Interface edits on a minibinder for a magnesium/cobalt efflux protein

The target is the magnesium/cobalt efflux protein from Alphaproteobacteria.

Target sequence: MNDTSSSPPPREAGATPHSSSQESPTSPTEARSTSLWQRLKRRFRGGQNGSVREALEEIIEERAEPAAPIGDDERALLSNILNLRGLTVEDVMVPRVDIVAVEADTPLKDIVRLIGEQGHSRLPVYRGTLDDVIGMAHIKDLFLWGGQDEDFKLSEHLRRILFVAPSMEVLELLLEMRARRSHMALVVDEYGGVDGLVTIEDLVEEIIGEIEDEHDRSSEPVLKENPDGSYTADARVEIEALEEKVGAFATDEEREYIDTLGGLVFALAGRVPIRSELVAHPSGFEFEILQADPRRVHRLRVRRRSAADKADQDKTAE

Starting binder: MLILRVDGKEYPVPYDGDPDRPEDILEMLEEALIVLIIVIQEKPSPEALRLFAKIYREVKEVERE

Backbone model:
Amino acid sequence: MNDTSSSPPPREAGATPHSSSQESPTSPTEARSTSLWQRLKRRFRGGQNGSVREALEEIIEERAEPAAPIGDDERALLSNILNLRGLTVEDVMVPRVDIVAVEADTPLKDIVRLIGEQGHSRLPVYRGTLDDVIGMAHIKDLFLWGGQDEDFKLSEHLRRILFVAPSMEVLELLLEMRARRSHMALVVDEYGGVDGLVTIEDLVEEIIGEIEDEHDRSSEPVLKENPDGSYTADARVEIEALEEKVGAFATDEEREYIDTLGGLVFALAGRVPIRSELVAHPSGFEFEILQADPRRVHRLRVRRRSAADKADQDKTAE
Amino acid sequence: MLILRVDGKEYPVPYDGDPDRPEDILEMLEEALIVLIIVIQEKPSPEALRLFAKIYREVKEVERE
């Protein structure tokens, strides 16, 4: 019984492994114009169907050998994906001041230049102020314009954008993005003001980009005692794991609703603290932020404050 | 429409573009990543993780171009 969609048997395509992934650009000029198309075609020419679609489907359907254990990168990926649980849209959004958007009257060539400079495939489109977003421009819809630049009207090429509350959970947003087939959401307050922006690109980069650091590719979050008795910890270290080393310190509510040291520090500060910031816990522990970005803490130092040990405190308990 | 096969289950990846166009392929891959995040959240598995990593590498390599 053959495949109903095409005459070519899928076997020659389905048996092709994906192990060759070293496709460097062979022509930098072509990388600028149609690099995705050219790269996919070049990478998957081994199938003689001639269709990039069929080659891509073969890659997606190819299965890795199941005997191999999960490597360190895959364990970090799993941890990052599971840690999405409990995050809200507010925790991961691009804040308003950092949103790149275009006004509805923006000429096509200015939009194209902005996309080239910023690398965004999706831009919110507003009228007047960022609080009045009317839709989203996707770069592929701009590429479909075949008329004169002066006849282009951005408002005629908009896609729907989601509007969500800051308290919405990230996983709920992902379900909405899939159900509504919209990959951009504006975070709005109860008065309709825009607080931030979330895209699927940003979420994926948060999951993946954080494990691109080869020092942090270990499968378990690092919790290491320092010679002075403090601990250096990955923010993904569970509160319970630290408590196994230093004794119980978290409240029942913190333990119930917060899984990791990064989450705890965020809850204590009410925001993502910056590098070198000290965050105090009521138990007497102090967290120094060693590494953070605007969306989350990555690494921190833990020590117990003592009355005699005040090396960095201007804020005494007086 | 592509179908992801993970642990004996099938998950459709909807896309409404032309899969022979590069910009539609990237959007389709992003949809596949969303589906896999949801699948991994419900039941972690080595197959789902490896497929996610594979698809992400394809997206990342193409974007480097």

All structures and binding effects described here are computed rather than measured.

1. The predicted outcome of K60H is no real change in binding. Position 60 is in the binder's second helix, where neither lysine nor histidine keeps a steady hold on the target, so there is presumably little to gain or lose. The starting binder remains the best design so far.

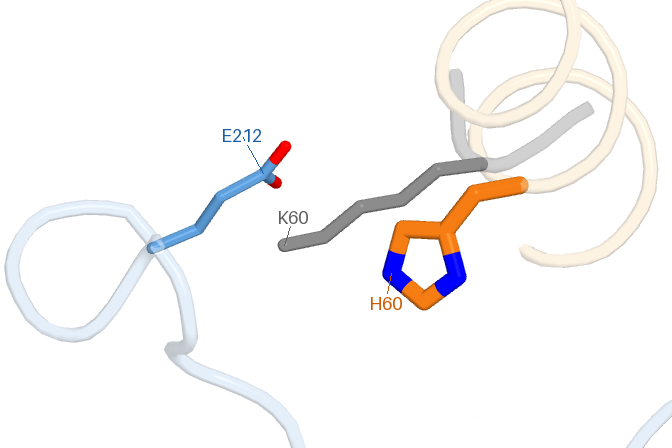
K60H with target E212, showing the old side chain in gray, the new one in orange and the target in blue. Throughout, dashed lines are the polar contacts of just the one model drawn; only those that persist from model to model count as bonds in the text.

2. From what the model says, Q41I+R50K likely has little effect on binding. In the binder's first helix, Q41 hydrogen-bonds to target R85 and the backbone of target I81. Isoleucine loses those side-chain bonds and a contact with target L82, but keeps its backbone bond to R85 and still rests against target I81 and L171. In the second helix, K50 retains arginine's bond to the backbone of target A68, while dropping the bond to target P69 and the salt bridge to target E74. The lost polar links seem dispensable in this combination, and neither edit is kept.

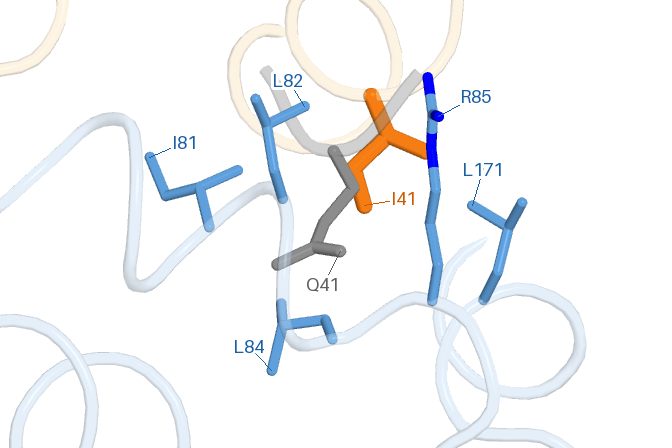
Q41I among target I81, L82, L84, R85 and L171.

3. L49N+E65R is predicted to render the binder far less potent. L49, in the binder's second helix, lies against target L77 and L78, and the binder's last residue, E65, forms a salt bridge with target R39. The variant cannot be placed reliably, so its contacts are unknown. A polar amide beside two leucines could be costly, as could arginine facing arginine, but this round cannot separate the two. Both are dropped.

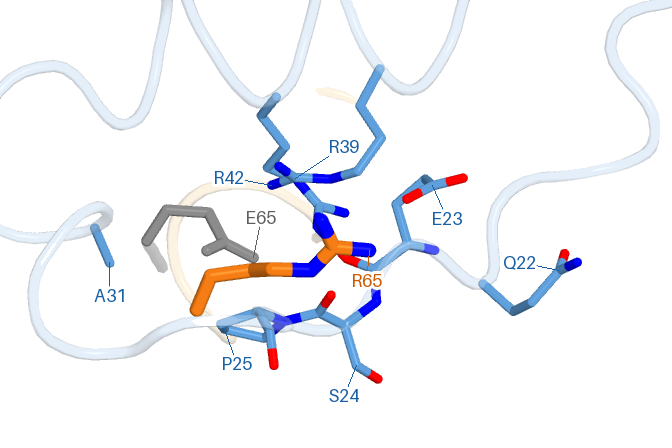
E65R laid onto the earlier design's pose, with target residues including E23, R39 and R42.

4. Per the calculation, E65D appears to be neutral. The shorter acid still touches target R39 but no longer forms the salt bridge, which suggests that this ion pair at the binder's tail contributes little. E65 stays.

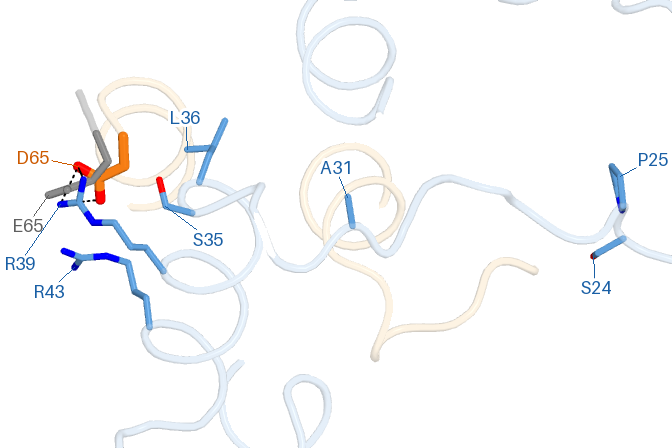
E65D near target S35, L36, R39 and R43.

5. If the binder takes on Y15Q+V62M, its engagement with the target is expected to be preserved. In a binder loop, Y15 only grazes target R181, whereas Q15 makes a backbone hydrogen bond to it. Late in the second helix, V62 sits against target L40, whereas M62 merely brushes target W37. A small gain may offset a small loss, or neither may matter. The pair is not carried forward.

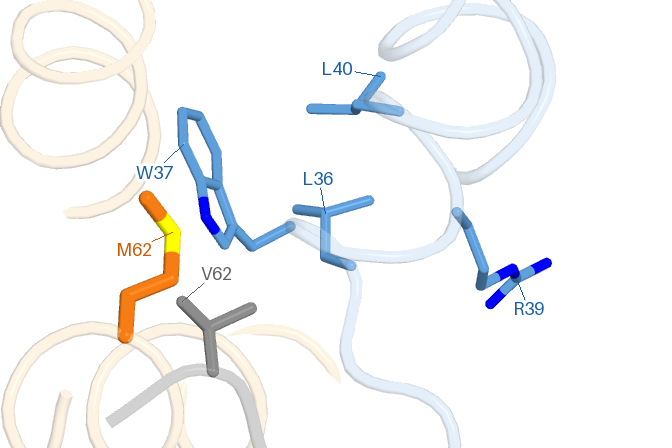
V62M with target L36, W37, R39 and L40.

6. Relative to the best design so far, E65Y is predicted to bind about the same. Tyrosine gives up the contact and salt bridge with target R39 and only just reaches target R43. As in round 4, the binder seems able to do without that charge pair. The edit is set aside.

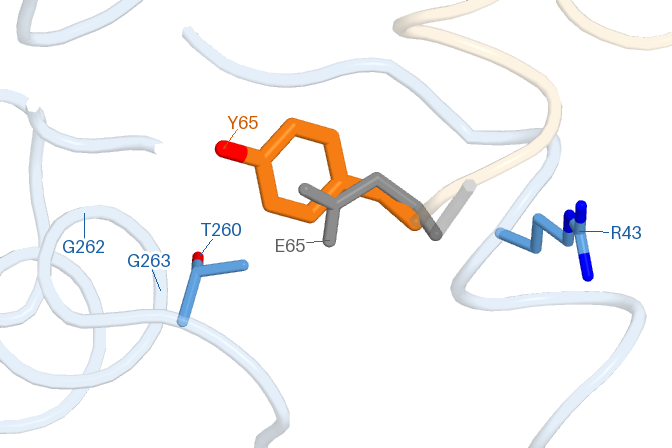
E65Y with target R43, T260, G262 and G263, the old binder laid onto the new pose.

7. The computed outcome of L26H+I34V is essentially unchanged binding. Both sites are in the binder's first helix. L26 has no lasting target partner, and histidine only skims target E201. I34 nestles against target H183 and I200; in a shifted pose, valine keeps I200 and meets target L174 instead of H183. A slightly smaller branched hydrophobic side chain apparently does the same job. Neither edit is kept.

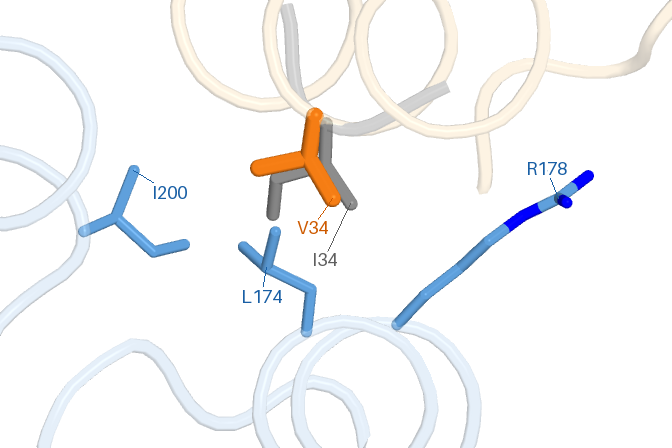
I34V with target L174, R178 and I200, the old binder laid onto the new pose.

8. According to the model, I34Y likely diminishes binding sharply. Where isoleucine fitted against target H183 and I200, tyrosine leaves no dependable complex to inspect. Since valine was tolerated, a reasonable inference is that this spot suits a compact aliphatic group and cannot house a large ring with a hydroxyl. I34 stays.

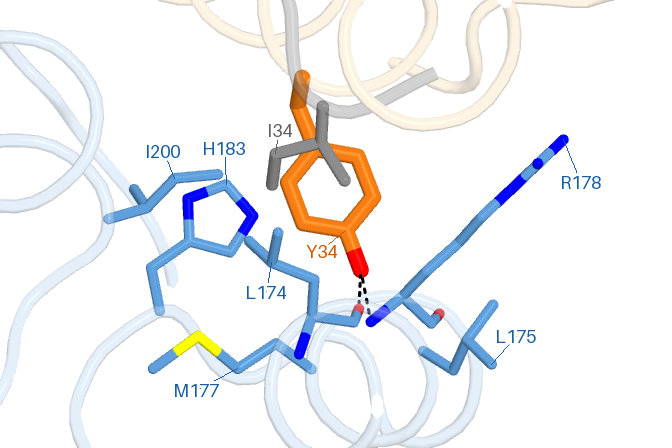
I34Y among target L174, L175, M177, R178, H183 and I200.

9. I25V+K60R leaves the binder neither more nor less potent in the prediction. In the binder's first helix, I25 contacts target V52 and L56, and the shorter valine loses both. Arginine at binder position 60, like lysine, finds no regular partner. The contacts do not clearly explain why the hydrophobic loss costs so little. The starting binder is still the best design so far.

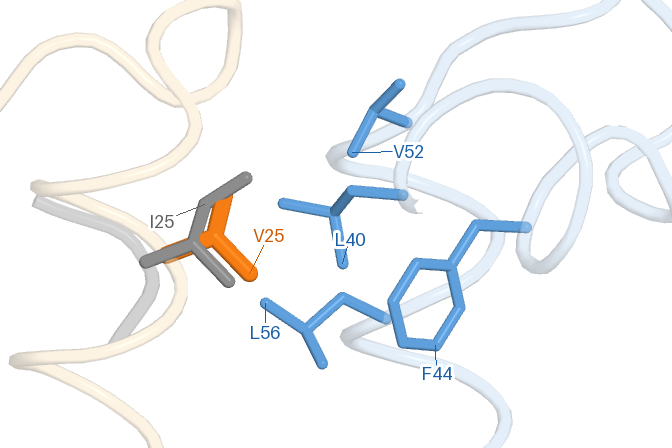
I25V with target L40, F44, V52 and L56.

10. In the calculation, E30Y appears to boost binding. E30, in the binder's first helix, has a salt bridge to target R122 but also sits close to the like charge of target E201. Tyrosine lies against target I200, E201 and V204, so the benefit plausibly comes from removing repulsion while covering a partly hydrophobic surface. The pose shifts too, and binder E27 leaves target K140 and R159 to take over the pairing with R122. E30Y is carried forward.

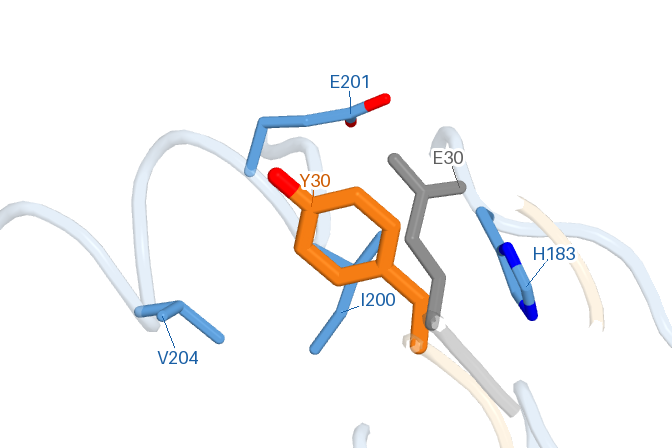
E30Y with target H183, I200, E201 and V204, the old binder laid onto the new pose.

11. If the binder takes on L49H, its engagement with the target is expected to be severely impaired. The edit removes the leucine that meets target L77 and L78, and no trustworthy bound arrangement emerges. This time position 49 is isolated. Histidine and round 3's asparagine are both polar, so this patch probably needs a hydrophobic partner, and L49N alone might have accounted for that earlier loss. L49 stays.

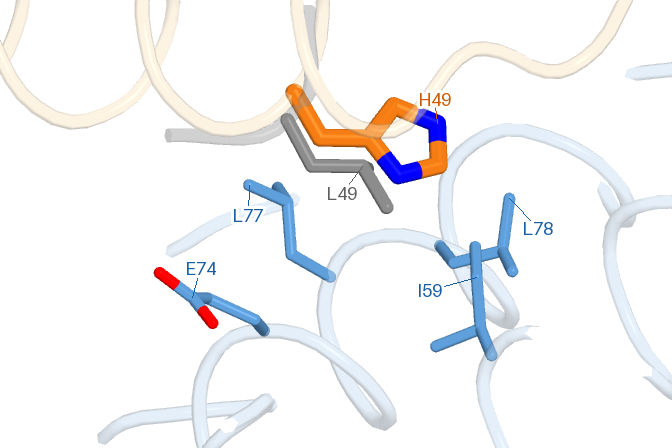
L49H laid onto the earlier design's pose, with target I59, E74, L77 and L78.

12. Compared with the best design so far, E61L is modelled to bind about equally well. This second-helix glutamate paired with target R43 in the starting binder, but has no persistent contact in the E30Y design, and leucine makes none either. The pose adjusts without apparent benefit, and the edit is not kept.

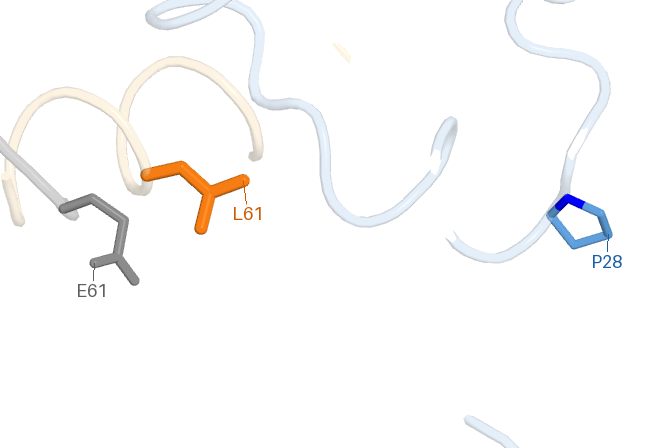
E61L with target P28.

13. The predicted outcome of D20Y is no appreciable change in binding. The aspartate in this binder loop holds nothing steadily, and tyrosine, in a shifted pose, makes only glancing contact with target F44. An added ring presumably needs to bury more surface than that to help. D20 stays.

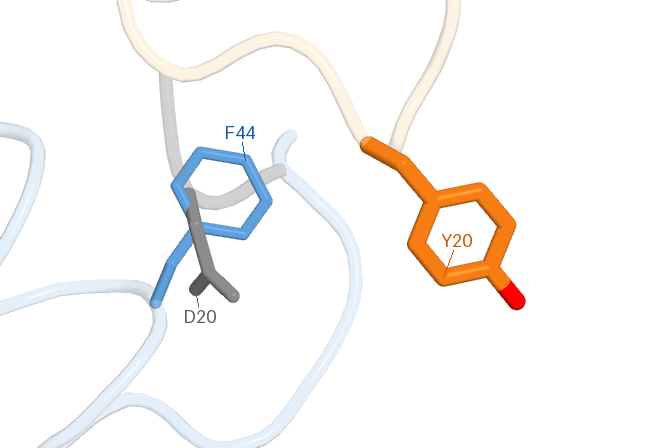
D20Y with target F44, the old binder laid onto the new pose.

14. Going by the model, A53L likely enhances binding. A53, one turn from L49 in the binder's second helix, hardly reaches target L77. Leucine extends to target D73, E74 and L77, probably filling spare room beside the target leucine and the carbon portions of the two acids. The pose shifts and binder Q41 loses its side-chain hydrogen bonds, consistent with round 2's suggestion that they are expendable. A53L joins E30Y in the best design so far.

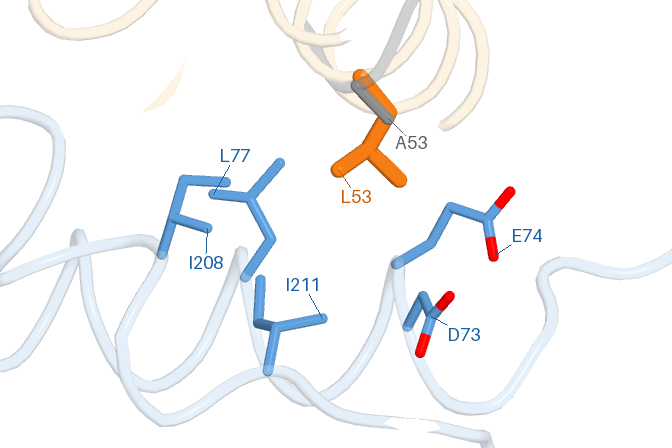
A53L with target D73, E74, L77, I208 and I211, the old binder laid onto the new pose.

15. I25L+E31F is predicted to make the binder neither more nor less potent. Both sites are in its first helix. I25 now contacts target W37, L40 and V52, a set that leucine exchanges for target L36, L40 and L56. F31 loses glutamate's hydrogen bond to target H183 but spreads over target R178, R181, S182, H183 and I200. The broader contact may simply repay the lost bond, though the paired edit leaves that uncertain. Neither is kept.

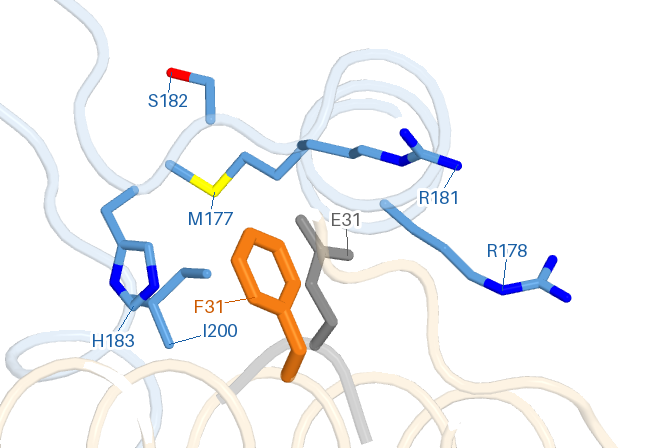
E31F among target M177, R178, R181, S182, H183 and I200.

16. Per the prediction, I37A appears to be neutral. In the binder's first helix, I37 touches target I81, L174 and I207, while alanine retains only faint contact with I81 and I207. As the pose shifts, binder Q41 picks up target I81 and binder F52 picks up target I207, which may compensate for the missing bulk. I37 stays.

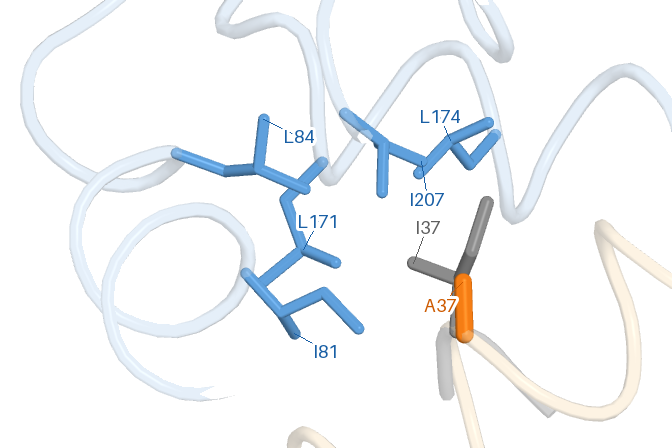
I37A among target I81, L84, L171, L174 and I207.

17. If the binder takes on R21D+E65Q, its engagement with the target is expected to be enhanced. In the loop before the binder's first helix, R21 leans on target L144, whereas aspartate forms a salt bridge with target K140, a natural match of charges. At the binder's tail, E65 no longer has a stable partner, and glutamine settles against target L36. The pose shifts, and binder E27 loses its links to target R122 and H183. Either edit or both could supply the gain, and both are kept.

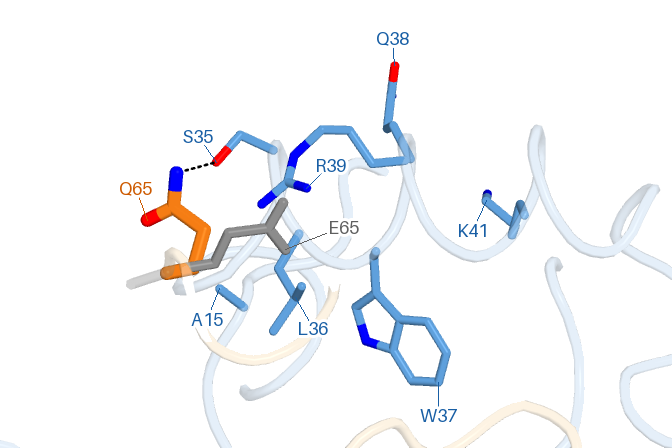
E65Q near target S35, L36, W37, Q38 and R39.

The overall best design is the starting binder with R21D+E30Y+A53L+E65Q. It is predicted to bind far better than the start, and its interface is modelled with confidence.

Final binder: MLILRVDGKEYPVPYDGDPDDPEDILEMLYEALIVLIIVIQEKPSPEALRLFLKIYREVKEVERQ

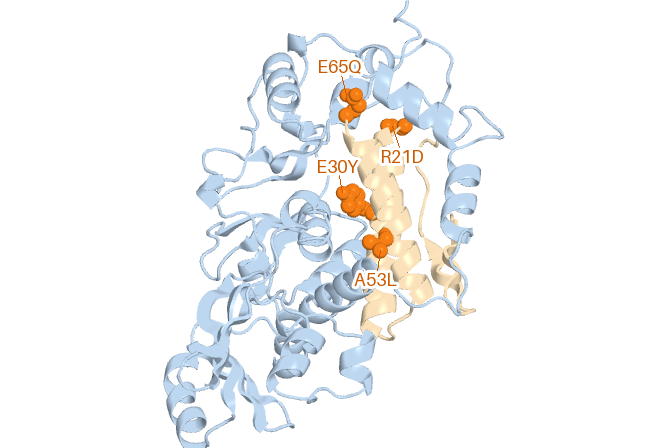
The whole final complex, with the target pale blue, the binder pale orange and the side chains that differ from the start as orange spheres.

For this target, the predictions favor a largely hydrophobic face built from both binder helices. On the first helix, they prefer tyrosine to glutamate at position 30, against target I200, E201 and V204, and a compact branched side chain, isoleucine or valine, at position 34 beside target L174 and I200. On the second, they favor leucine at 49 against target L77 and L78, and leucine over alanine at 53 to reach target D73, E74 and L77. Binder L33, F52 and Y56 extend this face over target L77, V204 and I208, although no round tests them.

Around that core, the favored design places D21 beside target K140 and a neutral Q65 against target L36, a benefit seen only as a pair. Binder positions 25, 31, 37, 41 and 50 contact the target yet tolerated the substitutions tried, mostly in paired edits. The predictions argue most strongly against a polar residue at binder position 49 or a bulky ring like tyrosine at 34, and they also disfavor leaving an acid at 30 next to target E201.